An arginine on a loop of the target, a nuclear transport factor 2 family protein, stood out in a site rich in aromatic side chains. The binder set against it was a nanobody of 116 residues. All structures and outcomes here were computed rather than measured, with the effect of each substitution inferred from a model's assessment of the predicted interface.

Target sequence: MISLGAQAKADCTTSCQLSKVNQYFDALDTVSYKGSTVADIDALISLMHDEVKYEHIEYQANFDKPAWRRAFLRNLESGRYDSATSREIRVLRTIPGKSHIAVEYAYGVNQADGSWQQQEPMLAVFGFKDGKISLIRELW

Starting nanobody: QLQLVESGGGLVQAGGSMRLSCAASGTFRAYSMGWHRQAPGKQRELVAKISGTVTYYDDSVKGRFTISRDNTKNTVYLQMNSLKVEDTAVYYCAAELPPSFVETYWGQGTQVTVSS

Folding the sequences together gives this model.
Amino acid sequence: MISLGAQAKADCTTSCQLSKVNQYFDALDTVSYKGSTVADIDALISLMHDEVKYEHIEYQANFDKPAWRRAFLRNLESGRYDSATSREIRVLRTIPGKSHIAVEYAYGVNQADGSWQQQEPMLAVFGFKDGKISLIRELW
Amino acid sequence: QLQLVESGGGLVQAGGSMRLSCAASGTFRAYSMGWHRQAPGKQRELVAKISGTVTYYDDSVKGRFTISRDNTKNTVYLQMNSLKVEDTAVYYCAAELPPSFVETYWGQGTQVTVSS
């Protein structure tokens, strides 16, 4: 007889995980654009597992969920986003793995002629737990 | 690693001009660079910012201040013309990484004093 242990919540499949990555970048674009609000920050944070970790390897930055939310609020209040216009983030490529996705993405500047001028590509690894983002590790 | 060093501040008479420089040391990956200022008793405020070729200016300095960037020297400049006494402040260089990274890197500041 095969006994299943304590039942985990139904798994967020690769398609679900890719959707969360796209939702994350859309929410980040919204927060980072002029006229953003506390509600926009909370929409972004709502994608995160309570145990989420944001890690930036090169700059040795580590945030848990509350600290990361506070940093976004501080940026909003100080006007960091007031001049952020005419740009967007695009996902360039994804490599799905078990409960993780490696993502190549880029910021780009929207030009007056309607083109999108891509900046340097960036690499991140996203991890997932209980249908929410539990890890963002930046490797740029 | 990213360190920002401001230079060019000092004393100038009203109506005069001054150029501030901010050099980045180490590997330079800033998405945008800019200048903030803090007058005595006031909060630090954004003065000018440059991202790629796109610029932003506070209304109080439009037409008088020009931000520019020399990628070959990893340096951003603030040309300040037609200076007024109310421009007196400590000017801080700031470098912002892409918005997924929430911290801003700051220089130590350079004093600009405009006398009448």

Numbering runs sequentially along each chain and follows no antibody scheme. At the start, the binder's third hypervariable loop, CDR3, lay among the target's aromatic residues and hydrogen-bonded through its backbone to that arginine, Arg80. Each round altered the working design, meaning the best variant so far.

In the Y31M and F101Y variant of round 1, the predicted interaction with the target was roughly preserved. In CDR1, Met31 kept the tyrosine's contacts with target Arg87 and Tyr107 but not Gln119. In CDR3, Tyr101 reached target Trp140 while losing the backbone hydrogen bond to Arg80. Gains and losses may have cancelled, and the starting sequence remained the working design.

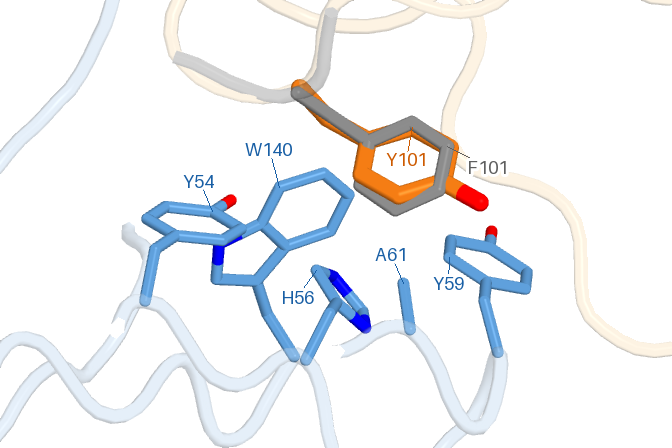
F101Y is shown beside target Tyr54, His56, Tyr59 and Trp140, with the old side chain gray, the new one orange and target residues blue. Each close-up shows one of several predicted models, with close polar atoms joined by dashes; the description keeps to bonds found in a majority of the models.

Per the model, binding after L97H and S100Y in round 2 moved sharply downward. Binder Leu97 had rested against target Tyr59 and Trp140, and binder Ser100 had hydrogen-bonded to target Tyr54, Tyr107 and Glu138. The variant could not be placed reliably, so poorer nonpolar packing and crowding by the new tyrosine were only possible explanations. Neither substitution was kept.

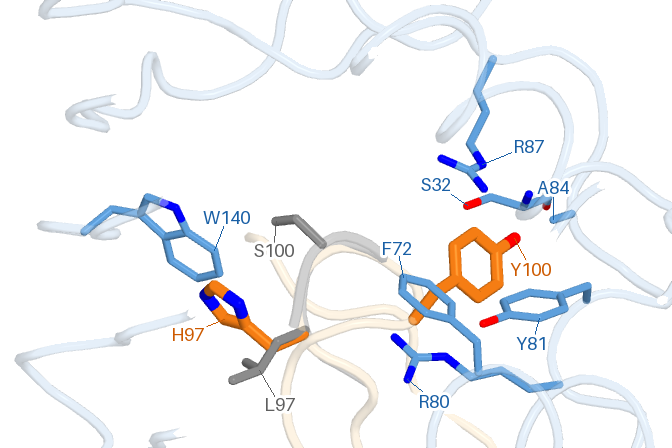
L97H and S100Y are laid onto the earlier design's pose, near target Phe72, Arg80, Arg87 and Trp140.

The computed verdict on Y31Q and L97G in round 3 was reduced binding, and the pair was dropped. It removed a ring that had lain against target Arg87, Tyr107 and Gln119, along with the leucine that had met target Tyr59 and Trp140. Loss of nonpolar surface was a plausible cause, though the new pose was too uncertain to interpret.

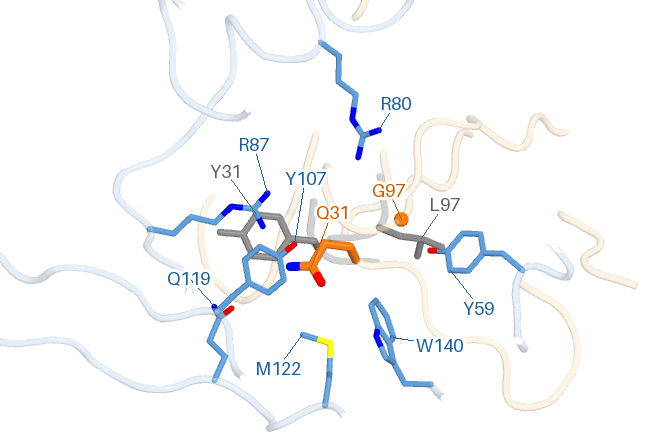
Y31Q and L97G appear with target Tyr59, Arg87, Tyr107 and Trp140.

For A30I and Y31M in round 4, the model expected binding to rise greatly. Binder residue 30 made no steady target contact before or after, and Met31 again lay against target Arg87 and Tyr107. The gains appeared elsewhere, in hydrogen bonds from binder Arg29 to the backbone of target Glu120 and from binder Thr104 to target Asn75 and Arg80. The pair may have helped indirectly by settling the loops, and it entered the working design.

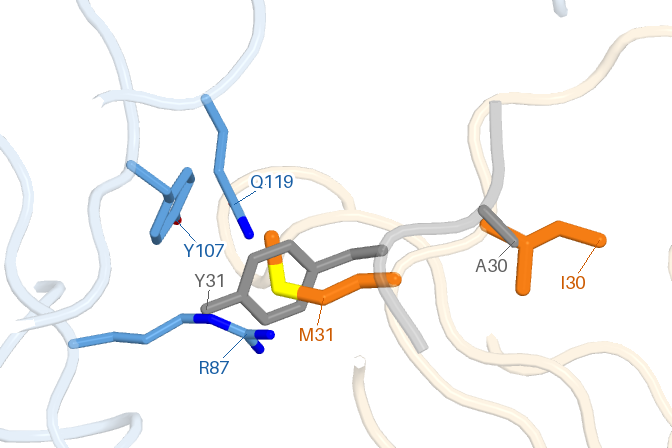
A30I and Y31M are drawn with target Arg87, Tyr107 and Gln119.

In the F28I and V102G variant of round 5, the modelled interaction was greatly weakened. Binder Phe28, in CDR1, had leaned on target Tyr59, whereas isoleucine found no steady partner. Binder Val102 had nestled among target Phe63, Trp68, Ala71 and Phe72, a nonpolar patch that glycine had no side chain to cover. The pose shifted, either loss could have contributed, and the variant was set aside.

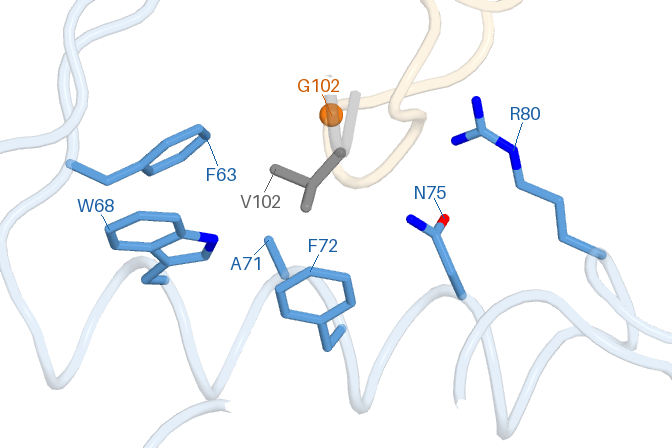
V102G is shown with target Phe63, Trp68, Ala71, Phe72, Asn75 and Arg80.

Predicted binding after F28I and E96D in round 6 moved downward, leaving the working design unchanged. In CDR3, Asp96 kept the salt bridge to target Arg80 but, one methylene shorter than glutamate, no longer lay against it. Binder residue 28 again lost target Tyr59, and in the shifted pose its neighbour Arg29 gave up hydrogen bonds to target Tyr59 and Glu120.

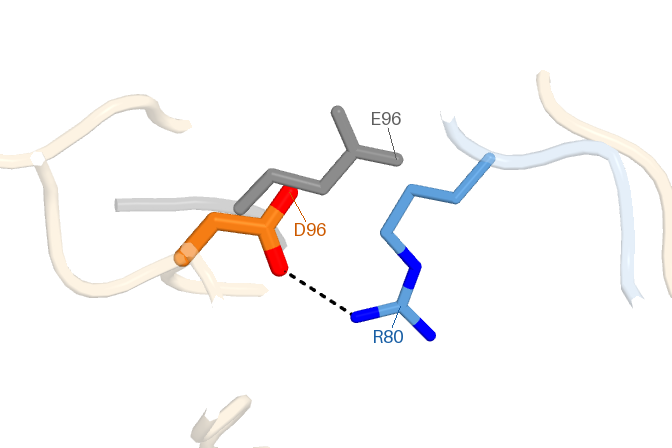
E96D is shown beside target Arg80.

The model's verdict on P99Y and F101A in round 7 was reduced binding. Binder Pro99 had touched target Ser32 and Tyr107, while the tyrosine met target Leu28 instead. Binder Phe101 had sat among target Tyr54, His56, Tyr59, Ala61 and Trp140, but in the altered pose the alanine lay by target Phe63 and Phe72. Redistributing bulk along CDR3 apparently unseated the loop, and the pair was discarded.

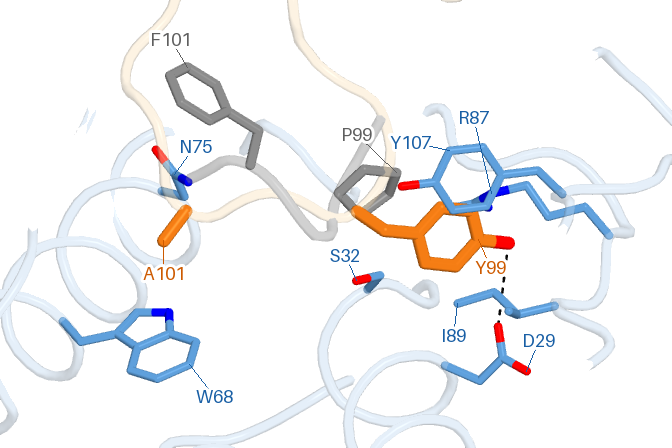
P99Y and F101A appear with target Ser32, Trp68, Asn75 and Tyr107.

For F101V and V102G in round 8, binding was expected to fall steeply. Binder Val101 still reached target Tyr54, His56 and Tyr59 but not Ala61 or Trp140, and binder Gly102 left the nonpolar patch uncovered. Both positions also lost their backbone hydrogen bonds to target Arg80, suggesting that the larger side chains had helped hold the main chain in place. The working design stood.

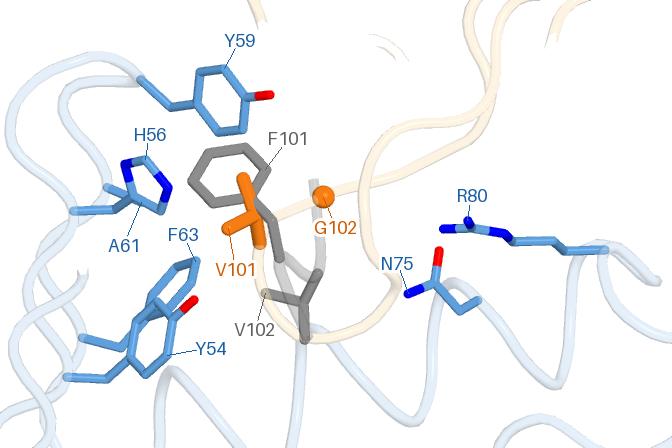
F101V and V102G are drawn with target Tyr54, His56, Tyr59, Phe63 and Arg80.

In the S51T and S100G variant of round 9, the predicted interaction was strengthened. Residue 51, in CDR2, only grazed the target in either form. Binder Gly100 surrendered the serine's hydrogen bonds to target Tyr105, Tyr107 and Glu138, keeping its backbone bond to Tyr54. Meanwhile binder Pro99 exchanged target Ser32 for Leu28 and Ile89, and the backbone of binder Phe101 bonded to target Tyr54. Glycine's small size and flexibility may have let the loop seat better. Both substitutions were carried forward.

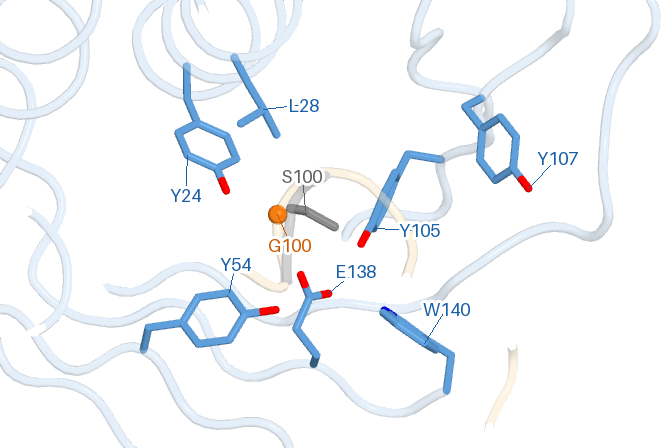
S100G is shown among target Leu28, Tyr54, Tyr105, Tyr107 and Glu138.

Per the model, binding after I30A and G100V in round 10 moved far downward, and neither was retained. No trustworthy pose emerged. A branched valine might have disturbed the turn through which binder Gly100 bonded to target Tyr54, but the return to alanine also undid part of round 4, so the causes could not be separated.

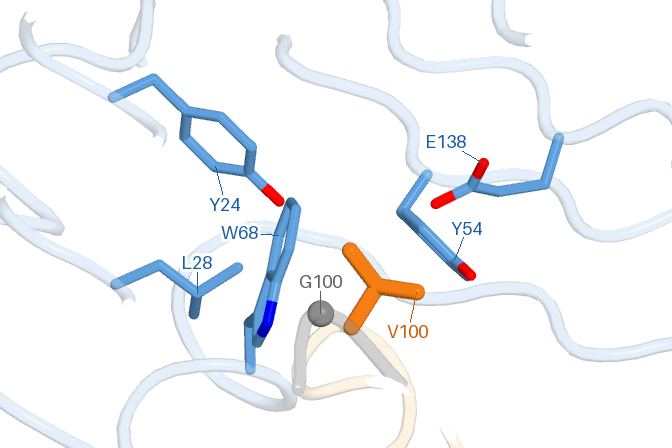
G100V appears with target Tyr24, Leu28, Tyr54, Trp68 and Glu138.

The computed verdict on F28I and E96D, applied to the newer working design in round 11, was greatly reduced binding. This time binder Asp96 kept both packing and salt bridge with target Arg80. What recurred was a shifted pose, the loss of target Tyr59 by binder residue 28, and broken hydrogen bonds at binder Arg29. That pattern hinted that the phenylalanine braced CDR1, although F28I was never tested alone. The pair was again rejected.

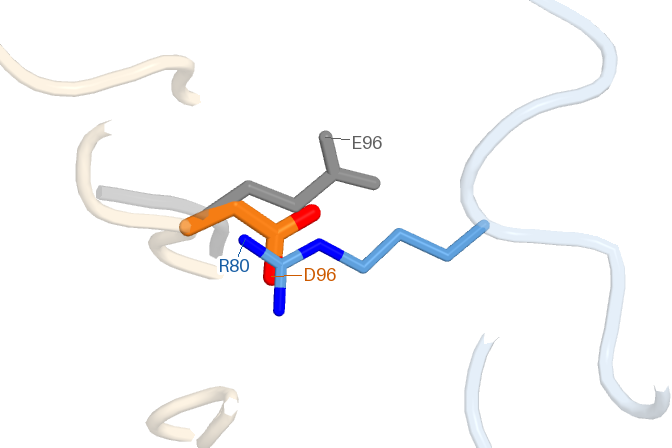
E96D is drawn next to target Arg80.

For M31F and V102G in round 12, the model expected binding to fall a long way. Binder Phe31 touched target Tyr107 but lost Arg87, while binder Gly102 merely brushed target Asn75 and Arg80. Every variant carrying V102G had now fared much worse, whatever accompanied it, which pointed to the valine's nonpolar packing as important. Methionine and valine stayed.

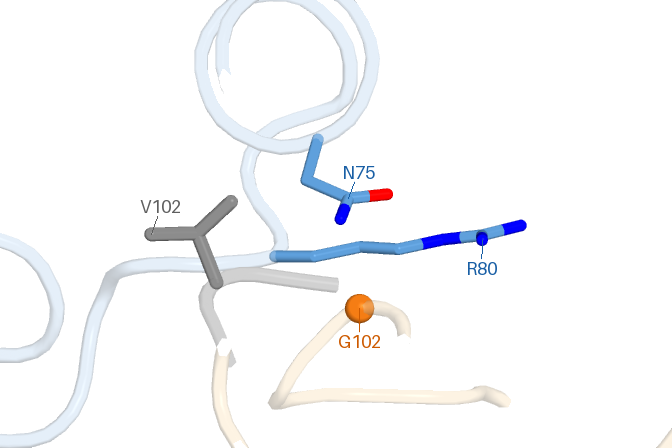
V102G is shown by target Asn75 and Arg80, with the old binder laid onto the new pose.

In the V54S and F101Y variant of round 13, the modelled interaction was strengthened. Binder residue 54, in CDR2, remained at the fringe near target Val109. Binder Tyr101 added contact with target Trp140 and, unlike in round 1, kept its backbone bond to Arg80. Elsewhere, binder His36 met target Gly79 and binder Tyr56 hydrogen-bonded to target Lys34. Credit could not be assigned to either substitution alone, and both joined the working design.

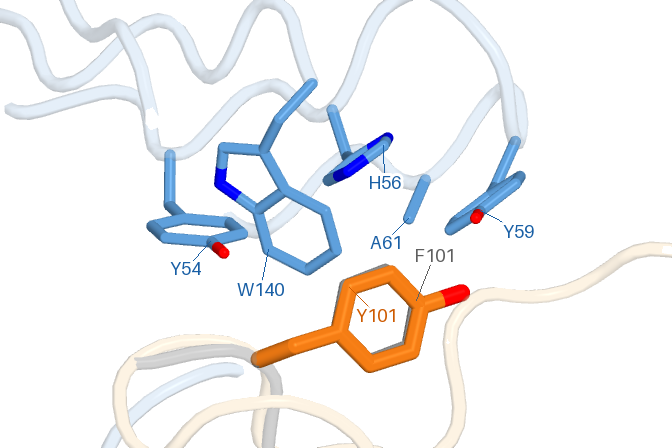
F101Y is drawn with target Tyr54, His56, Tyr59, Ala61 and Trp140.

Predicted binding after M31N and T104Y in round 14 moved steeply downward. The binder's shorter, polar Asn31 lost target Arg87. In CDR3, Tyr104 lay against target Arg80 but lacked the threonine's hydrogen bonds to Asn75 and Arg80, perhaps because the ring carried its hydroxyl too far out. Neither substitution was adopted.

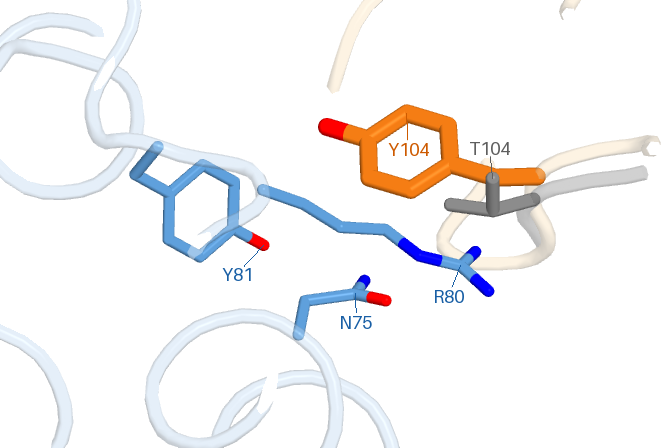
T104Y appears beside target Asn75, Arg80 and Tyr81.

The model's verdict on M31Y and G100Q in round 15 was greatly reduced binding. Yet binder Tyr31 added a hydrogen bond to target Arg87, and binder Gln100 touched target Leu28 and Tyr54 while bonding to Trp68, Tyr105, Tyr107 and Glu138. These local contacts did not explain the decline. The binder's framework residues His36 and Leu46 lost contacts around target Ser78, Gly79 and Asp82, so added bulk may have impaired the wider fit. The pair was not kept.

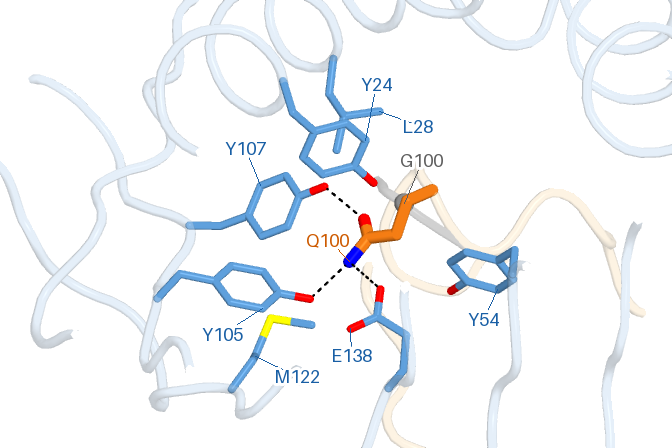
G100Q is shown among target Leu28, Tyr54, Tyr105, Tyr107 and Glu138.

The best design overall was that of round 13, which carried A30I, Y31M, S51T, V54S, S100G and F101Y and was predicted to bind far better than the start.

Final nanobody: QLQLVESGGGLVQAGGSMRLSCAASGTFRIMSMGWHRQAPGKQRELVAKITGTSTYYDDSVKGRFTISRDNTKNTVYLQMNSLKVEDTAVYYCAAELPPGYVETYWGQGTQVTVSS

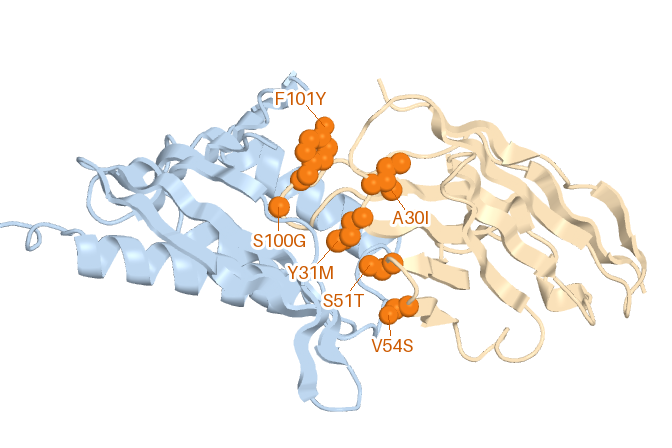
The whole final complex is shown with the target pale blue, the binder pale orange and the side chains that differ from the start as orange spheres.

The predictions favored a binder whose CDR3 satisfied target Arg80 while fitting the aromatic surface around it. The arginine was met by a glutamate at binder position 96, a small hydroxyl-bearing threonine at 104, and the backbone at 97, 101 and 102. Packing came from binder Leu97, Pro98 and Pro99, an aromatic ring at 101 facing target His56, Tyr59 and Trp140, and a compact hydrophobe at 102 against target Phe63, Trp68 and Phe72. Binder position 100 did best when small, with glycine in the leading designs. In CDR1, the favored combination was Phe28 against target Tyr59, Arg29 bonding to target backbone, and Ile30 together with Met31.

Because substitutions came in pairs, these preferences remained inferences. The predictions disfavored variants with anything larger than serine at binder position 100, glycine at 97 or 102, no ring at 28 or 101, or tyrosine at 99 or 104. They also suggested that extra hydrogen bonds at a substituted residue counted for less than the seating of the nanobody as a whole.